Side-chain changes in a minibinder against a peroxiredoxin

The target is a thioredoxin-dependent peroxiredoxin from Actinomycetes: MNLTQQLKERADNSAATKSAEDTATLTNSVTEVEKAGIVNNALKVGDTAPDFALADAEGNTVRLSELLEKGPVALAFYRGSWCPYCNIELKALQDMLPEFRAAGATLVAISPQTPDESLSLEEKHNLEFPVLSDGELEAINGFGLLHPVDDRTKAFYEKSGYDLVKSNGATGWQLPLPATYVIAPDRSIRFAFVNADYKLRAEPADVVEAIKAI

The starting binder has 68 residues: RTEEELDREEFQLLSRIENIGDELEFLGVEDPAERARLTAEAGRLKARHARVRRERDRARAERLRREQ

Co-folded model of the target and the binder:
């Protein structure tokens, strides 16, 4: 079962078990992002990716320009370890890691979470690619992905026991749109998947094909 | 316990049950002992959820009688 099918099944399970009120809250969160036009701010195919320097889960600095010296980079921006769709995505990316490597690419994941939260997620899924913490929002803002969490959605997450201030530190109740990019060594963006719907992710096989087309 | 407290507990139990479902269905837990542990934990949470829902329903019914 590919990632797209897994995410659809997960969304269907959620809709079948959640109250109508909770479902409406989550649907409203997508509508709020759409109305704000935030997807229009995201970097697109043909744009130049800004450089960044972020800590990995072990505290080492990872710089995009240095990774690009080794070949293309696939970037996956995700919301956090608390997000079921992000967990499913990162597991699927790990399963496809040999194909990314065979295509000559470095796979990297980025979230606003603290290094401790990034390490926990890395250990949970035995991730063998860098998981970076963007607590200062350098890369998230540079790619135009940042949005605030609306008050209704915030109340829903608090009811679930999530505290994004704890997970993200000072970034608090701001999240990236989930996004997947392929960046060529010249820093040109050759693939972009960005959607207002937080449940959707790029299919890893499509990302690998985009790398091969460079 | 208040209706609000019971609503919160019910929601959190459903979320924990849902997370276990994700582990079993999507996140690649293959070890039979771990799958058995997760299945047993989900069963315990479902039983607790059923009890909390009954308690919440009784509390709501009592409140509505007082408000008439």
């Amino acid at each position: 079962m590919n990632l797209t099918q897994q995410l659809k099944e997960r969304a269907d399970n959620s809709a079948a078990t959640k109250s109508a009120e909770d479902t409406a809250t989550l649907t409203n969160s997508v509508t709020e992002v759409e109305k704000a036009g935030i997807v229009n701010n995201a970097l697109k195919v043909g744009d130049t990716a800004p450089d960044f320097a972020l800590a990995d889960a072990e505290g080492n600095t990872v710089r995009l320009s240095e990774l690009l010296e080794k070949g293309p980079v696939a970037l996956a921006f995700y919301r956090g370890s608390w997000c079921p769709y992000c967990n499913i995505e990162l597991k699927a990316l790990q399963d496809m890691l040999p194909e990314f490597r065979a295509a000559g690419a470095t796979l990297v994941a980025i979230s606003p979470q603290t290094p401790d939260e990034s390490l926990s997620l890395e250990e949970k899924h035995n991730l063998e690619f860098p998981v970076l913490s963007d607590g200062e929002l350098e890369a998230i803002n540079g790619f135009g992905l940042l949005h605030p969490v609306d008050d209704r959605t915030k109340a829903f997450y608090e009811k679930s026991g999530y505290d994004l201030v704890k997970s993200n530190g000072a970034t608090g109740w701001q999240l990236p749109l989930p996004a997947t990019y392929v960046i060529a060594p010249d820093r040109s963006i050759r693939f972009a998947f960005v959607n207002a719907d937080y449940k959707l992710r790029a299919e890893p096989a499509d990302v690998v094909e985009a790398i091969k087309a460079i | 316990r208040t209706e609000e407290e019971l609503d919160r507990e019910e929601f959190q139990l459903l979320s924990r049950i849902e997370n276990i479902g994700d582990e079993l269905e999507f996140l690649g837990v293959e070890d039979p002992a771990e799958r058995a542990r997760l299945t047993a934990e989900a069963g315990r949470l479902k039983a607790r959820h059923a009890r909390v829902r009954r308690e919440r329903d009784r509390a709501r019914a009592e409140r509505l009688r007082r408000e008439q």

The binder's first helix lies across a site that includes the target's Q6 to D22 stretch, N87, I88, K91, K124, H125 and the segment from K159 to Y162. All structures and binding effects here are computed, not measured, and may be mistaken.

Binder F11 rests on target D22, F156, K159 and S160, while binder E18 forms salt bridges with target R10 and K18. True or false: with F11D/E18Q, predicted binding falls below that of the start?

Result: True, by a wide margin, so the start is kept. No reliable bound arrangement emerges. Lost packing and lost charge pairing could both contribute, but this variant cannot separate them.

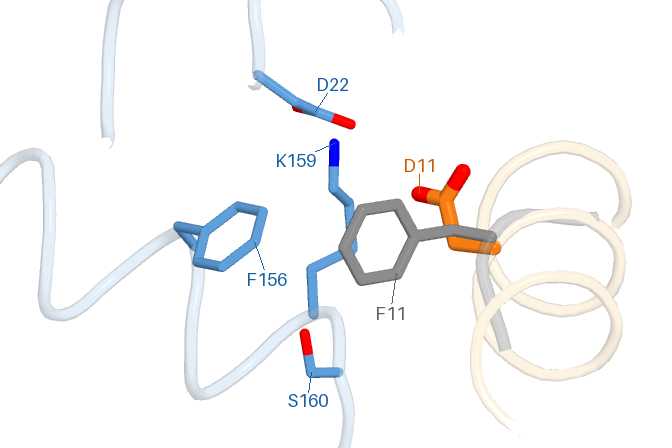
F11D laid onto the earlier pose, with the old side chain gray, the new one orange, and target D22, F156, K159 and S160 blue. Dashes in these pictures mark polar contacts in a single prediction; the discussion ignores those that don't recur across predictions.

Binder S15 grazes target S160. Does S15V cost anything in predicted binding?

Result: No, it gains, and this becomes the best design so far. Valine lightly touches target S160 and Y162, and binder D7 gains a salt bridge to target K159. A nonpolar side chain may suit the neighboring tyrosine ring better.

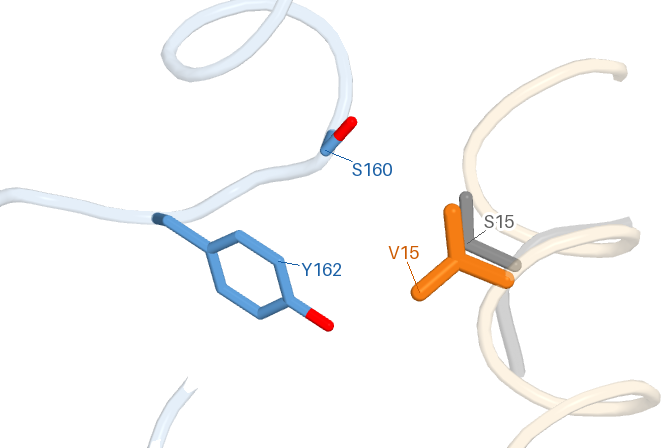
S15V beside target S160 and Y162.

Binder R8 only brushes target K159. Is the modelled effect of R8W on affinity enhancing, neutral or detrimental?

Result: Strongly detrimental, so R8 stays. Tryptophan lies against target K159, but that lysine's salt bridge with binder D7 disappears, as does binder L27's contact with target K91. The bulky ring may displace a more useful interaction.

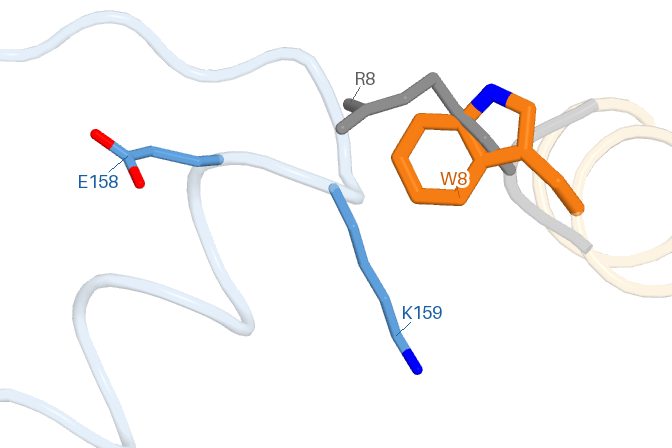
R8W beside target E158 and K159.

Binder E10 has no steady target contact, and binder F26 sits against target Q6, E9, R10 and I88. If E10R/F26Y were built, would it be expected to beat the best design so far?

Result: Most likely yes, and both changes carry forward. Binder R10 pairs with target D22, although it nears the like charge of target K159. Binder Y26 keeps most of the ring's packing and hydrogen-bonds to target E9. Binder E18 also gains a hydrogen bond to target S14, while binder L27 leaves target N87. Either change, or both, could explain the gain.

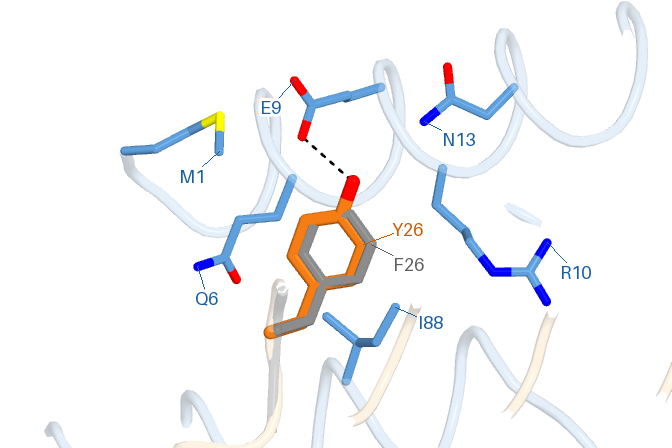
F26Y among target Q6, E9, R10, N13 and I88.

Binder D7 forms a salt bridge with target K159. Is D7A a good or bad idea for binding?

Result: Bad; predicted binding drops, and D7 stays. Alanine makes no steady contact, and the bridge from binder R10 to target D22 also goes. The aspartate probably supports a small network of charges.

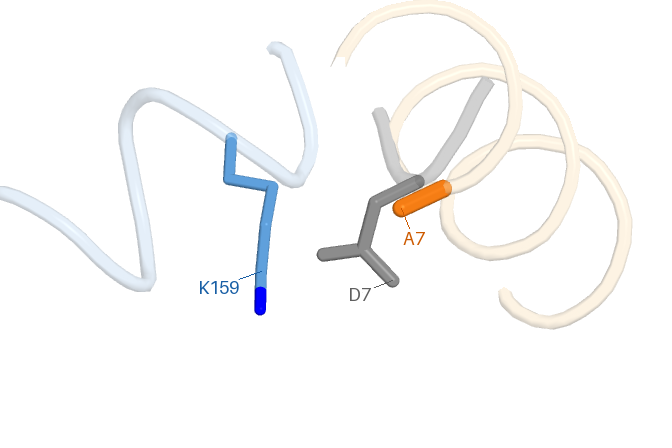
D7A beside target K159.

Binder E18 pairs with target R10 and K18 and hydrogen-bonds to target S14 and T17. True or false: E18F is predicted to bind less well than the best design so far?

Result: True, so E18 stays. Phenylalanine lies against target R10, N13, S14 and T17, but that packing apparently cannot replace salt bridges and hydrogen bonds on such a polar surface.

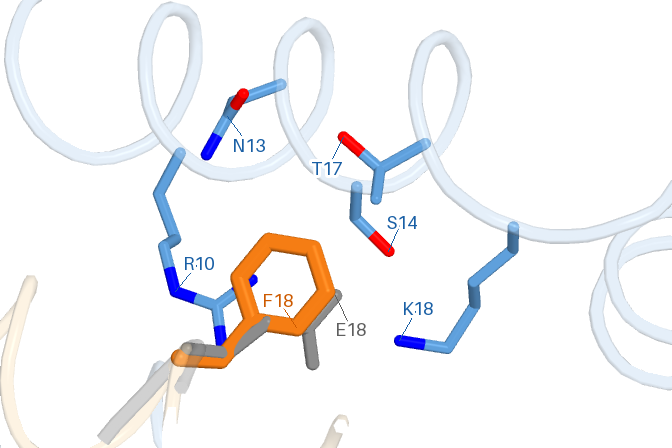
E18F among target R10, N13, S14, T17 and K18.

Binder L14 leans on target K18, while binder Y26 contacts target Q6, R10 and I88 and hydrogen-bonds to target E9. Does L14N/Y26D carry a cost in binding?

Result: Yes, a large predicted one, and neither change is kept. The binder finds no convincing placement. Trading two packing side chains for smaller polar ones is a plausible cause, though each one's share is unknown.

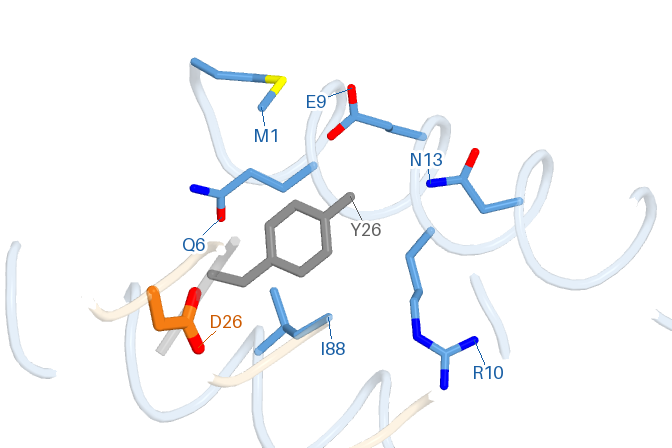
Y26D laid onto the earlier pose, among target Q6, E9, R10, N13 and I88.

Binder Y26 spans target Q6, E9, R10 and I88. How should Y26T be classed for predicted affinity: enhancing, neutral or detrimental?

Result: Very detrimental, so Y26 remains. Threonine touches target N87 and I88, and binder Q12 loses its hydrogen bond to the backbone of target K159. The short side chain seems unable to cover the ring's patch.

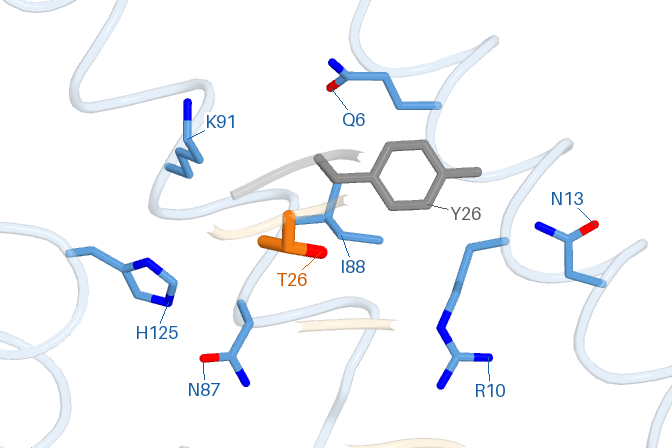
Y26T among target Q6, R10, N87, I88, K91 and H125.

Binder F11 touches target K18, D22, F156, K159 and S160. Assuming F11A were made, would it outdo the best design so far?

Result: The prediction is yes, and A11 carries forward. Alanine touches only target K159, but binder D7, Q12 and V15 gain packing on target K159, G161 and Y162, respectively. Removing the ring may let the helix settle closer.

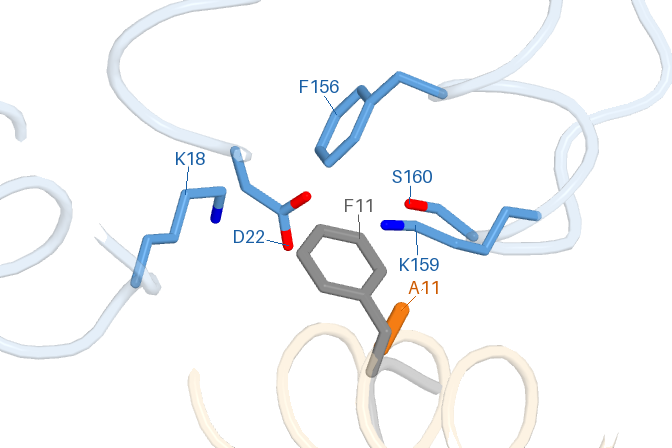
F11A among target K18, D22, F156, K159 and S160.

Binder E18 bridges target R10 and K18 and hydrogen-bonds to target T17. What about E18Q alone: good or bad for binding?

Result: Bad; predicted binding falls sharply, and the change is dropped. Glutamine keeps the hydrogen bond but loses both salt bridges, and the binder shifts on the target. Since the two side chains are similar in size, charge is probably what matters.

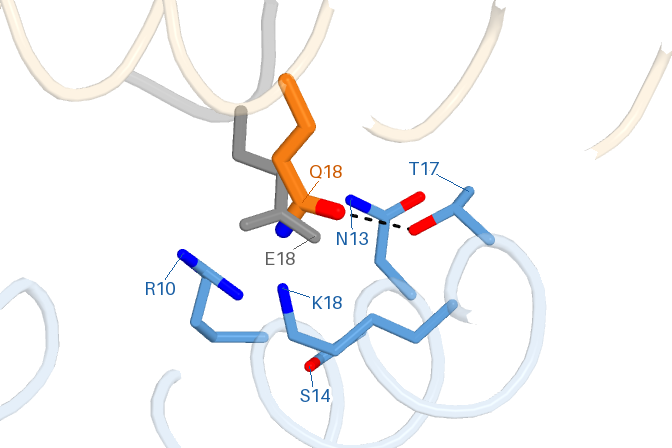
E18Q among target R10, N13, S14, T17 and K18.

Binder R8 now rests against target K159. True or false: R8Q weakens predicted binding?

Result: False; it is about the same, and R8 is retained. Glutamine makes the same contact. This suggests that the trouble with R8W lies in the ring rather than the loss of positive charge.

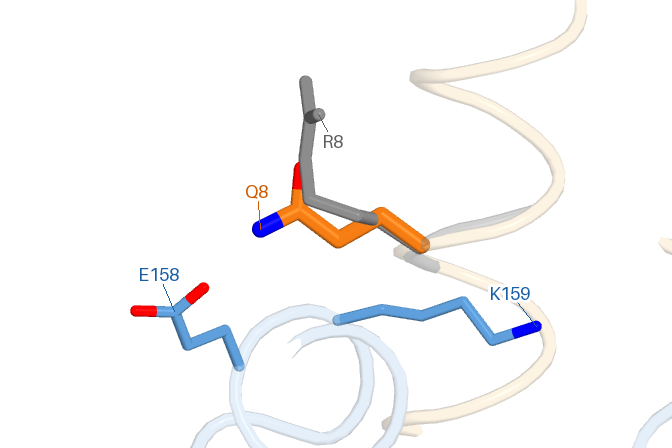
R8Q beside target E158 and K159.

Binder L14 lies against target T17 and K18. Does L14Q give up any binding?

Result: No, predicted binding holds, but without a gain L14 stays. Glutamine still touches target K18 and hydrogen-bonds to target T17, while binder E18 loses its own bond to that threonine. The exchange may roughly cancel out.

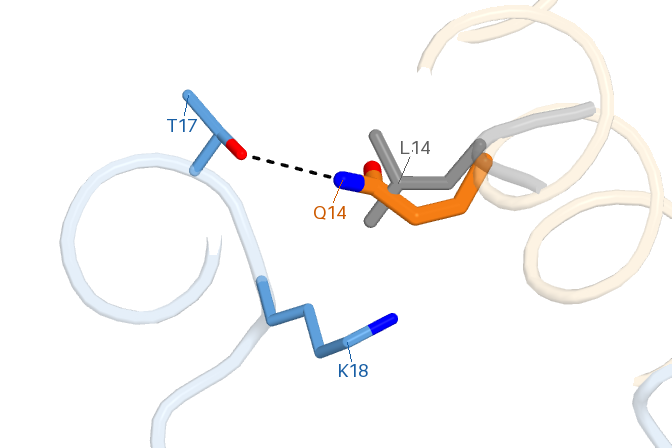
L14Q beside target T17 and K18.

Binder D7 both packs and pairs with target K159. Is D7G enhancing, neutral or detrimental for computed affinity?

Result: Detrimental, so D7 is kept. Glycine scarcely reaches the lysine, and the salt bridges from binder R10 to target D22 and binder R60 to target E21 vanish. As with alanine, removing the acid appears to unsettle other charge pairs.

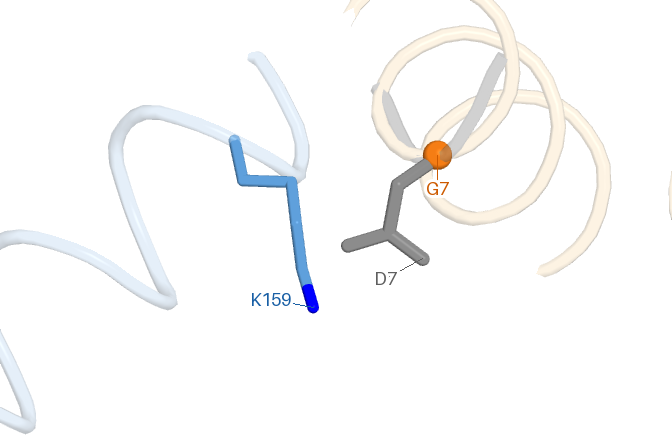
D7G beside target K159.

Binder Y26 still covers target Q6, R10 and I88 and bonds to target E9. Would Y26V, if built, bind better than the best design so far?

Result: Probably not; it is predicted to fall far short and is set aside. Valine contacts target I88 and K91, while binder E23 loses its bridge to target K124 and binder L27 leaves target N87 and I88. Nonpolar character alone seems insufficient without the ring's reach.

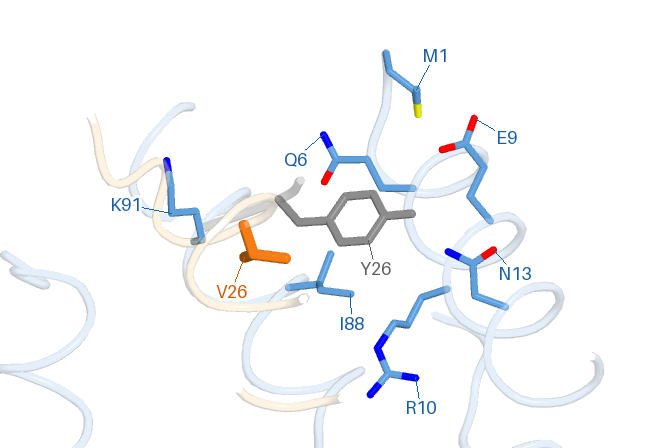
Y26V among target Q6, E9, R10, I88 and K91.

Binder V15 sits against target Y162. Is V15Y a good or bad move for binding?

Result: Neither, really; predicted binding holds steady, and V15 stays. Tyrosine contacts target G161 and Y162 and hydrogen-bonds to the backbone of target W82. Binder D7 and Q12 lose some packing, which may offset those gains.

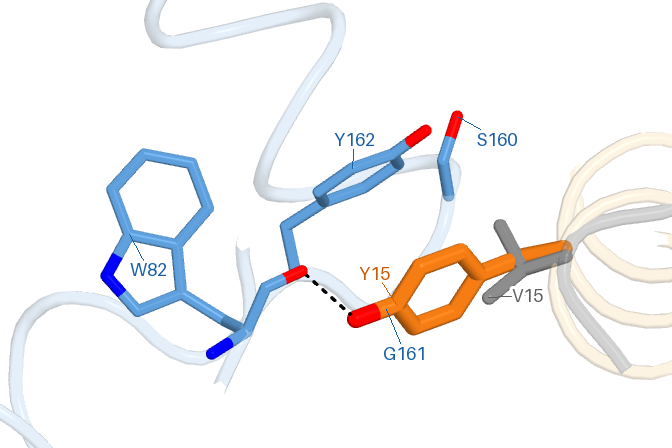
V15Y among target W82, S160, G161 and Y162.

Binder D22 lies against target R10 and forms a salt bridge with it. True or false: with D22F, modelled binding no longer matches the best design so far?

Result: True; it is far weaker, and the aspartate is kept. No dependable complex is obtained, so new contacts cannot be read. The lost charge pair, the added bulk or both may be responsible.

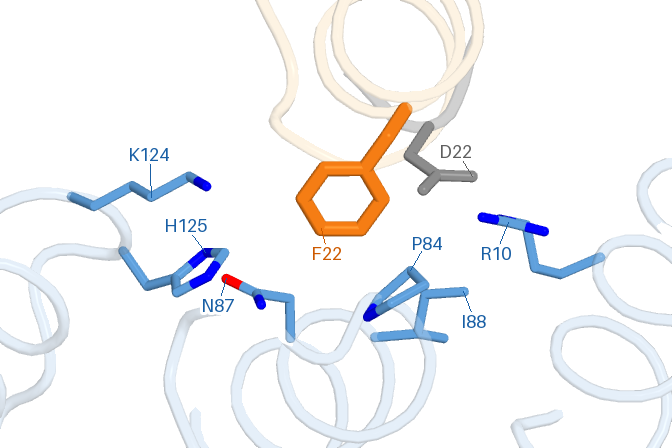
D22F among target R10, P84, N87, I88, K124 and H125.

Binder G28, in the loop after the first helix, just grazes target K91. Does G28W cost any binding?

Result: Yes, predicted binding declines, so G28 stays. Tryptophan finds no steady target contact, and the contacts do not explain the loss. The loop may need glycine's backbone freedom.

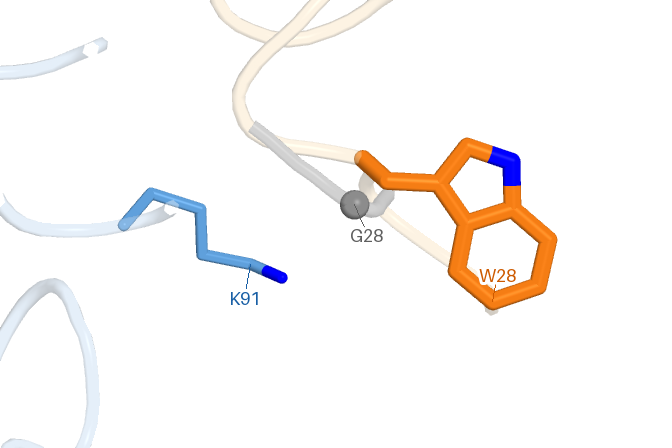
G28W beside target K91.

Binder A11 touches target K159. Would A11I count as enhancing, neutral or detrimental for predicted affinity?

Result: Neutral, and A11 remains. Isoleucine reaches target F156, K159 and S160, and binder E4 gains a salt bridge to that lysine, but binder D7 and Q12 lose some packing. Gains and losses appear to balance.

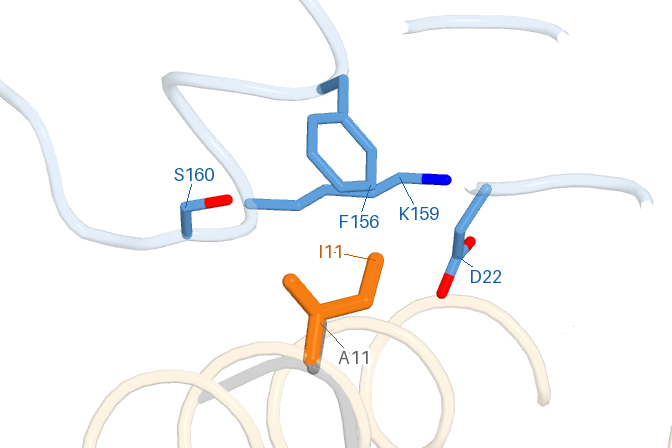
A11I among target D22, F156, K159 and S160.

The best design overall carries E10R/F11A/S15V/F26Y and is predicted to bind far better than the start: RTEEELDRERAQLLVRIENIGDELEYLGVEDPAERARLTAEAGRLKARHARVRRERDRARAERLRREQ

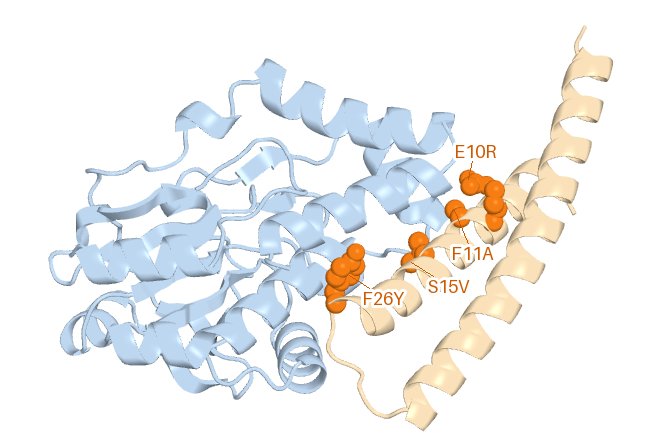
The final complex, with the target pale blue, the binder pale orange and the side chains that differ from the start as orange spheres.

What does this target want from a binder? The predictions favor acids facing its basic residues: binder E18 against target R10 and K18, binder D22 against target R10, and binder D7 against target K159. They also favor an aromatic ring at binder position 26, spanning target Q6, R10 and I88. Tyrosine there does well together with arginine at binder position 10, though their contributions are not separated.

Elsewhere on the binder, the predictions prefer alanine or isoleucine to phenylalanine at 11, and valine or tyrosine to serine at 15, while glutamine is tolerated at 8 and 14. They argue against removing the acids at 7, 18 and 22, shrinking the side chain at 26, or placing tryptophan at 8 or 28.